The target is an ASCH domain-containing protein from Lactiplantibacillus.

Target sequence (residues cited without a prefix): MTTMQLIHPQWLLIKSGLKTIEIRLNDAKRQALQVGDIVNFIDLTTGQQLTTQLIDITRFASFESLLSEYTAVQVGSAPGTPVTQMVQEMLTLYSPVQVAQSGVVALQVRPLIGQ

Starting antibody Fv (heavy chain H: and light chain L:, each numbered sequentially): VH: EVQLVESGGGLVQPGGSLRLSCAASGFTFSNYADNWVRQAPGKGLEWVGEIYDKTLLYTTHYAESVKGRFTISRDDSKNSLYLQMNSLKTEDTAVYYCARENYKIYFTGIRYGPDMPWGQGTTVTVSS VL: DIVMTQTPLSLSVTPGQPASISCKSSQSLLYINGNTLLNWVLQKPGQSPQRLIYEASKRASGVPDRFSGSGSGTDFTLKISRVEAEDVGVYYCMQQRIPHTFGQGTKLEIK

All structures and binding outcomes described here are computed predictions, and none has been measured experimentally.

The first step combines two mutations in CDR-H3, H:Y106G and H:T108R. In the starting design, H:Y106 lies against E89 of the target and hydrogen-bonds through its backbone to Q10, while H:T108 rests on L93. The result is a large predicted loss, so the starting design remains the parent, the best design so far and the one on which the next step builds. The mutant cannot be placed reliably on the target, leaving no new contacts to interpret. Glycine removes an aromatic ring and loosens the backbone, and arginine brings a long, charged side chain to a position beside a leucine. Either could be responsible.

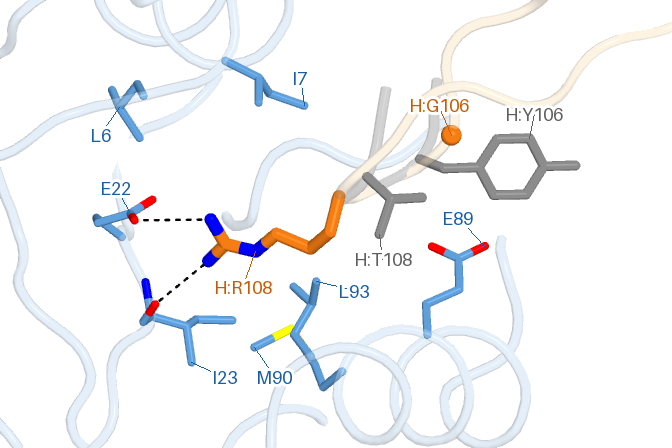
H:T108R and H:Y106G, with old side chains in gray, new ones in orange and target residues, including I7, E89, M90 and L93, in blue. These views use one predicted model apiece and draw its polar contacts as dashes; the text goes by what most predictions agree on, which may be fewer bonds.

Step 2 makes H:L56F in CDR-H2, where the leucine sits against the helical target residues L12 and L13. A large predicted loss follows, and the leucine stays. No dependable binding geometry emerges for the mutant. Since phenylalanine is also hydrophobic, the likelier difficulty is shape: a broad, rigid ring may not fit where a branched side chain meshes with the target's leucines.

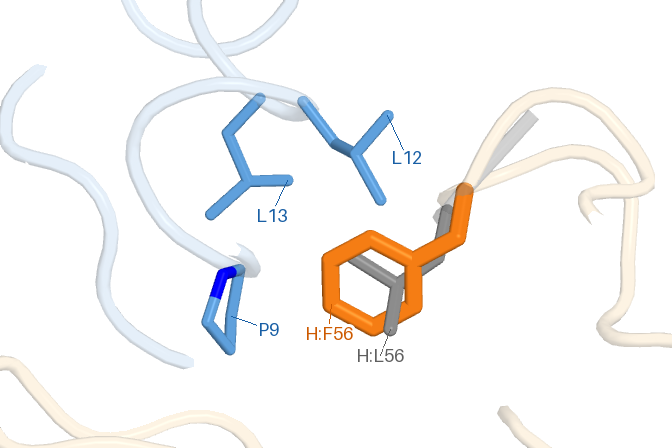
H:L56F beside target residues P9, L12 and L13.

Step 3 pairs H:T55V in CDR-H2 with H:G109Y in CDR-H3. Both original residues are peripheral, with H:T55 only grazing L13, S16 and L18, and H:G109 just reaching I7. The pair produces a large predicted loss and is discarded. H:V55 now packs against L18, but H:Y109 makes only glancing contact with I7 and E89, and H:F107 loses its contact with I23. Replacing a flexible glycine with a bulky residue may disturb CDR-H3, although that effect cannot be separated from the valine's.

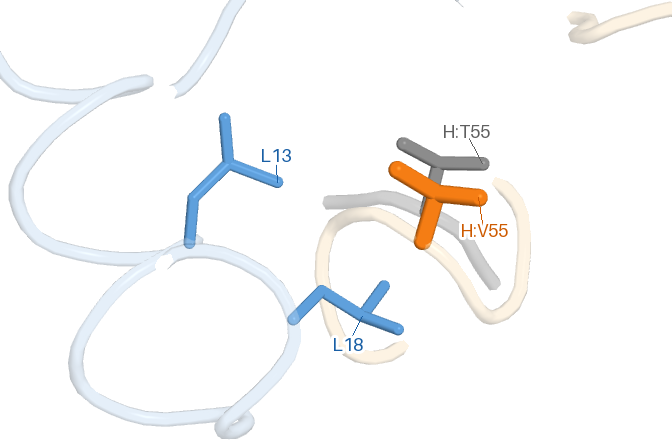
H:T55V with target residues L13 and L18.

In step 4, H:L57Y replaces a CDR-H2 leucine that lies against K15 and S16. The predicted loss is large, and the parent is unchanged. The modelled complex is too uncertain for its contacts to explain why. As at neighbouring H:56, an aromatic ring may be too bulky to lie along this target helix.

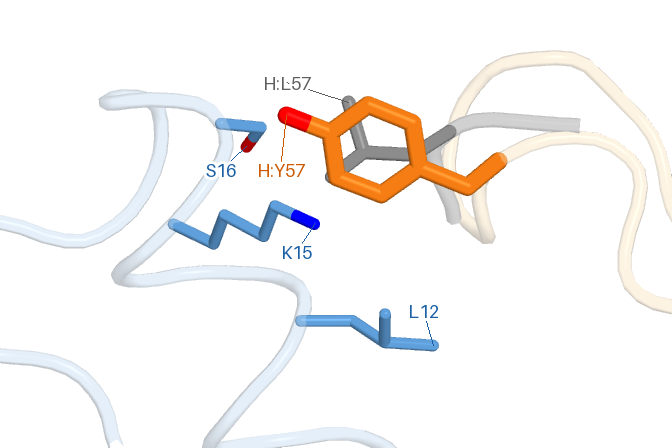
H:L57Y near target residues L12, K15 and S16.

Step 5 introduces H:T59M, at a CDR-H2 position where threonine touches L12. This too gives a large predicted loss and is not kept. Methionine retains the L12 contact and reaches H8 of the target, but the framework residue H:H61 loses its hydrogen bond to that histidine. The longer side chain plausibly intrudes on a polar interaction that is worth more than the added packing.

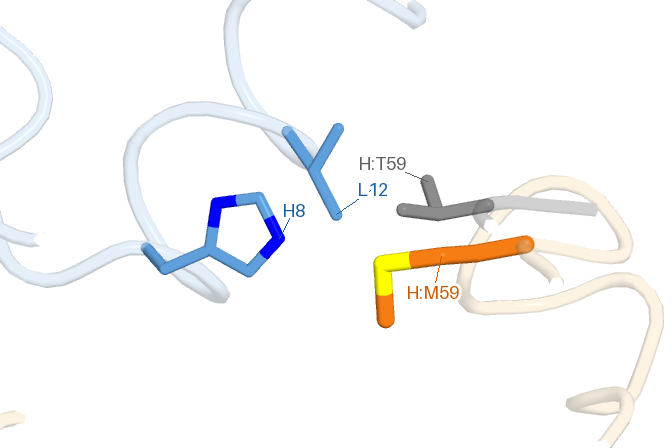
H:T59M with target residues H8 and L12.

Step 6 changes both chains, with H:T108L in CDR-H3 and L:I32L in CDR-L1. Beforehand, H:T108 contacts L93 and L:I32 only brushes I7. Together the mutations bring a predicted gain, and both pass into the new parent. H:L108 packs against E89, T92 and L93 and forms a backbone hydrogen bond to E89, whereas L:L32 has no consistent target contact in this model. The loop also adjusts: H:Y106 exchanges E89 for T81, and H:F107 exchanges I23 for G76. Leucine at H:108 probably covers the nonpolar parts of this helical surface better than the small, polar threonine. The contacts thus point to the heavy-chain mutation, but neither mutation is tested alone.

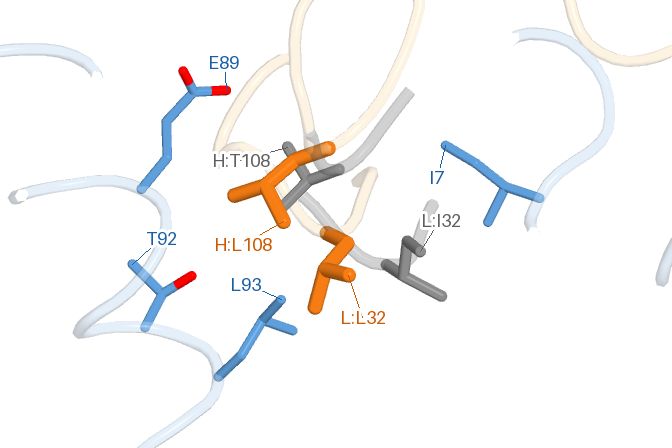
H:T108L and L:I32L with target residues I7, E89, T92 and L93.

Step 7 applies H:Y106H to this parent, in which the tyrosine leans on A78 and T81 and has its backbone hydrogen bond to Q10. The outcome is a large predicted loss, so tyrosine is retained. Histidine preserves the Q10 bond but shifts its packing to E89, with which it also forms a hydrogen bond. Next door, H:F107 loses its own backbone bond to E89 and its contacts with L67 and G76. The new polar interaction seems to come at the expense of how the adjacent residue is seated.

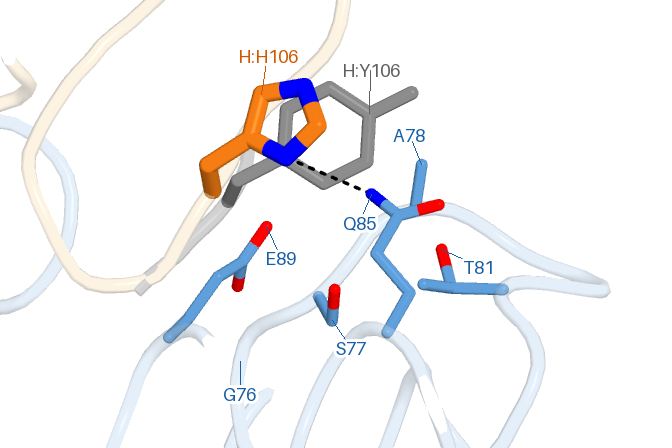
H:Y106H among target residues including A78, T81, Q85 and E89.

Step 8 makes H:F107L in CDR-H3. The phenylalanine occupies a largely hydrophobic site, touching L67, V75, G76, M86, E89 and M90, with its backbone bonded to E89. The mutation yields a predicted gain and is carried forward. Leucine keeps the backbone bond and the packing with V75, M86 and M90, gives up the other contacts, and is accompanied by a new contact between H:Y106 and Q85. A smaller hydrophobic side chain may satisfy the core of the site while letting the loop settle more comfortably. Touching more residues does not necessarily mean fitting better.

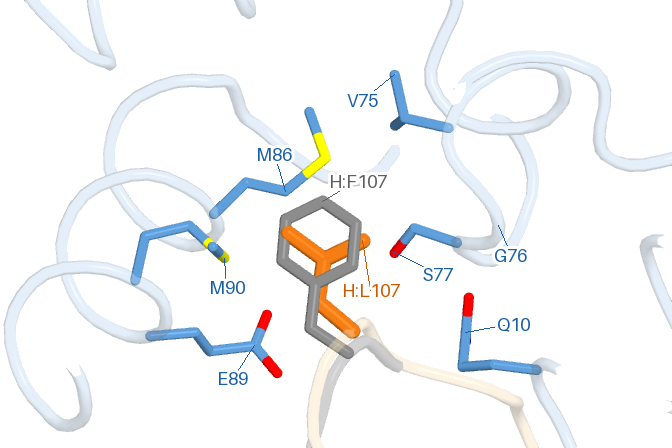
H:F107L with target residues including V75, M86, E89 and M90.

At the same position, step 9 tries H:L107W, replacing the leucine that contacts V75, M86 and M90 and bonds to E89. A large predicted loss leaves the parent as it is. Tryptophan touches M90 and L93, but the V75 and M86 contacts and the backbone bond are gone. L:L32, which rests on L93 in the current parent, loses that contact as well. The indole appears too large for the site, consistent with leucine being favored over phenylalanine.

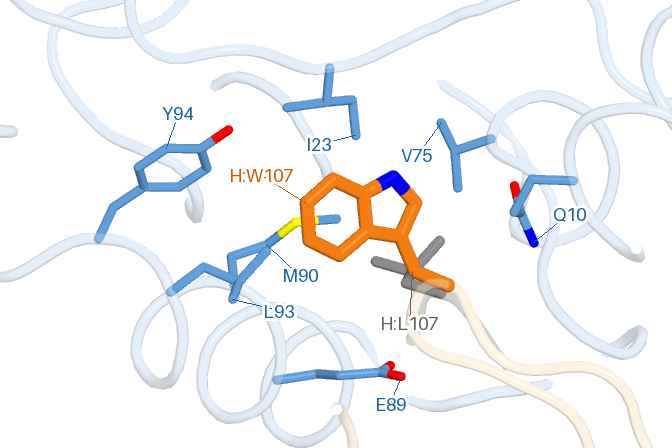
H:L107W with target residues including V75, E89, M90 and L93.

Step 10 turns to H:L108Y, where the leucine packs against E89 and L93 and makes a backbone hydrogen bond to E89. The mutant shows a large predicted loss and is set aside. Its position on the target is unresolved, so any explanation is tentative, but a long aromatic side chain with a polar tip may be hard to accommodate against this helix.

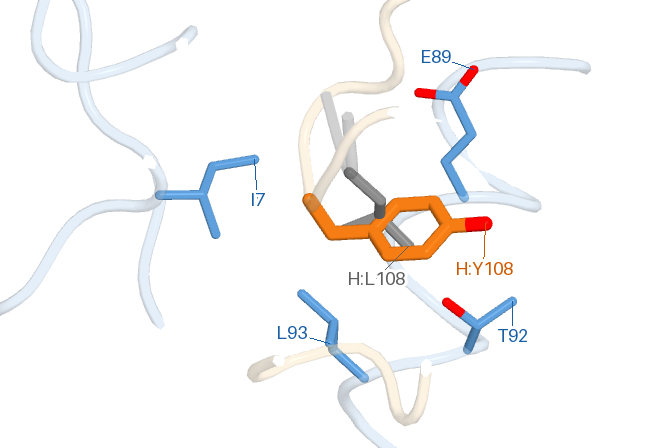
H:L108Y beside target residues I7, E89, T92 and L93.

Step 11, H:L108H, replaces the same leucine on E89 and L93 with a smaller ring. Again the predicted loss is large, and H:L108 remains. Histidine still touches both residues but lacks the backbone bond to E89, and H:Y106 moves from T81 to E89. Taken with the tyrosine result, this suggests that an aliphatic, nonpolar side chain holds the backbone in its bonding position better than a polar ring does.

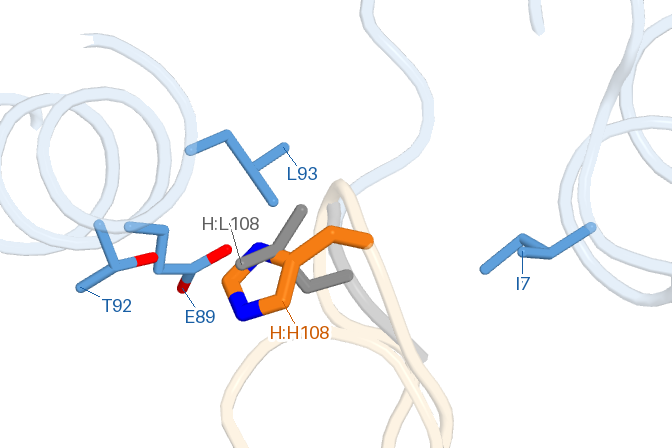
H:L108H beside target residues I7, E89, T92 and L93.

In step 12, H:L107K substitutes lysine for the leucine lying among V75, M86 and M90. It incurs a large predicted loss and is dropped. Lysine hydrogen-bonds to Q10 and the V75 backbone, packs against V75, E89 and M90, and keeps the backbone bond to E89. However, it leaves M86 and brings its positive charge close to that of K19. Elsewhere, H:L108 loses its backbone bond to E89, H:K104 its contact with A78, and L:L32 its contact with L93. The new hydrogen bonds probably cannot repay the cost of placing a charge in a hydrophobic site near another of the same sign.

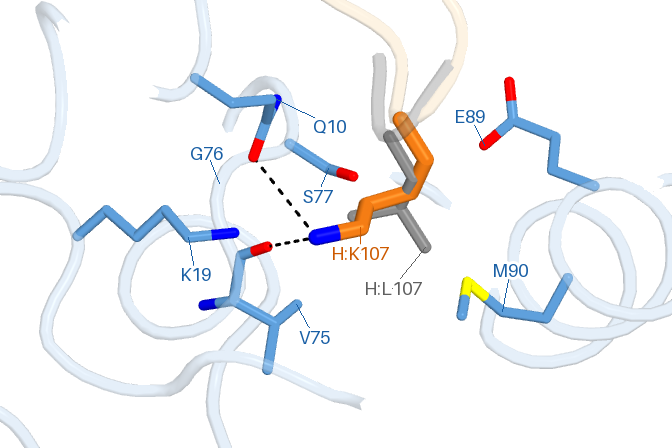
H:L107K with target residues including Q10, K19, V75, E89 and M90.

Step 13 makes H:I110L in CDR-H3, where isoleucine rests on P9. There is a predicted gain, and the mutant becomes the parent. Leucine contacts the same proline, so the local contacts do not explain the difference. Further along the loop, H:I105 gains a backbone hydrogen bond to S77 while H:K104 loses contact with A78. Moving the side-chain branch one carbon away from the backbone may allow a more favorable loop conformation.

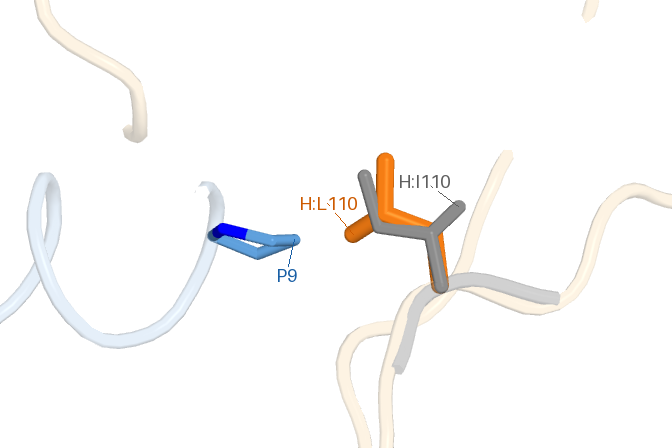
H:I110L with target residue P9.

Step 14 combines H:T59I and H:Y106S. In the parent, H:T59 touches L12, and H:Y106 lies against T81 and Q85 with its backbone bonded to Q10. The combination gives a large predicted loss, and neither mutation is kept. Isoleucine still touches L12, while serine retains the Q10 bond but none of the ring's packing. H:I105 and H:L108 lose their backbone bonds to S77 and E89, respectively, and H:H61 no longer packs against H8. New packing of H:I105 against S77, and of H:L107 against G76 and S77, does not compensate. Removal of the ring is a plausible cause, but both variants at H:59 lose an interaction with H8, so either mutation may contribute.

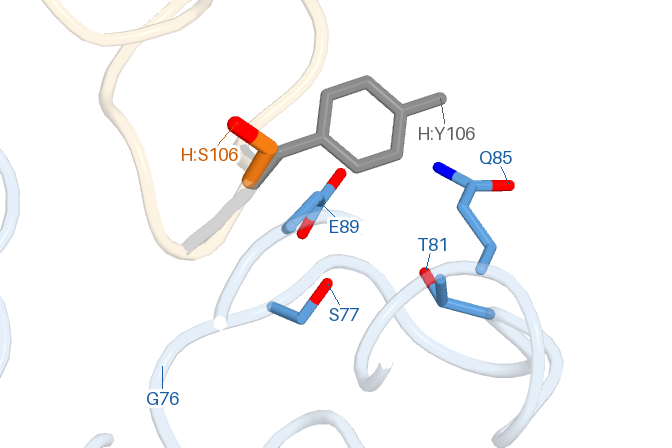
H:Y106S with target residues G76, S77, T81, Q85 and E89.

The best design overall is the product of step 13, carrying H:F107L, H:T108L, H:I110L and L:I32L. It represents a large predicted gain over the starting design, and its interface is modelled with confidence.

Final sequence: VH: EVQLVESGGGLVQPGGSLRLSCAASGFTFSNYADNWVRQAPGKGLEWVGEIYDKTLLYTTHYAESVKGRFTISRDDSKNSLYLQMNSLKTEDTAVYYCARENYKIYLLGLRYGPDMPWGQGTTVTVSS VL: DIVMTQTPLSLSVTPGQPASISCKSSQSLLYLNGNTLLNWVLQKPGQSPQRLIYEASKRASGVPDRFSGSGSGTDFTLKISRVEAEDVGVYYCMQQRIPHTFGQGTKLEIK

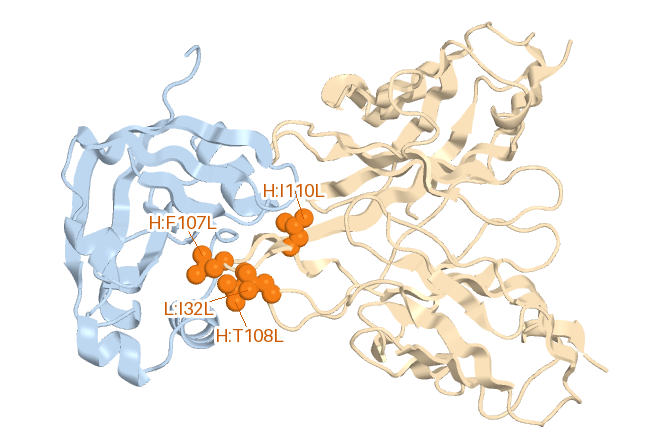
The final complex, with the target in pale blue, the binder in pale orange and the side chains that differ from the start as orange spheres.

Against this target, the predictions favor a CDR-H3 that combines medium-sized aliphatic side chains with backbone hydrogen bonds. Leucine is the preferred residue among those tried at H:107, against V75, M86 and M90, at H:108, against E89 and L93, and at H:110, against P9. Tyrosine is favored at H:106, where it reaches T81 and Q85, and H:I105 adds packing against L13. The loop's backbone is anchored from H:I105 to S77 and A78, from H:Y106 to Q10, and from H:L107 and H:L108 to E89.

In CDR-H2, the predictions favor keeping H:L56 and H:L57 along the helix bearing L12, L13, K15 and S16, and the small H:T59, which appears to leave H:H61 room to bond with H8. The light chain contributes L:L32 against L93 and L:I98 against T45, though the value of neither is isolated. The changes to avoid are aromatic rings in place of the leucines at H:56, H:57, H:107 and H:108, a positive charge at H:107, a long side chain at H:59, and smaller replacements for H:Y106. In these models, a new contact is seldom worth having if it displaces the hydrogen bonds and packing already in place.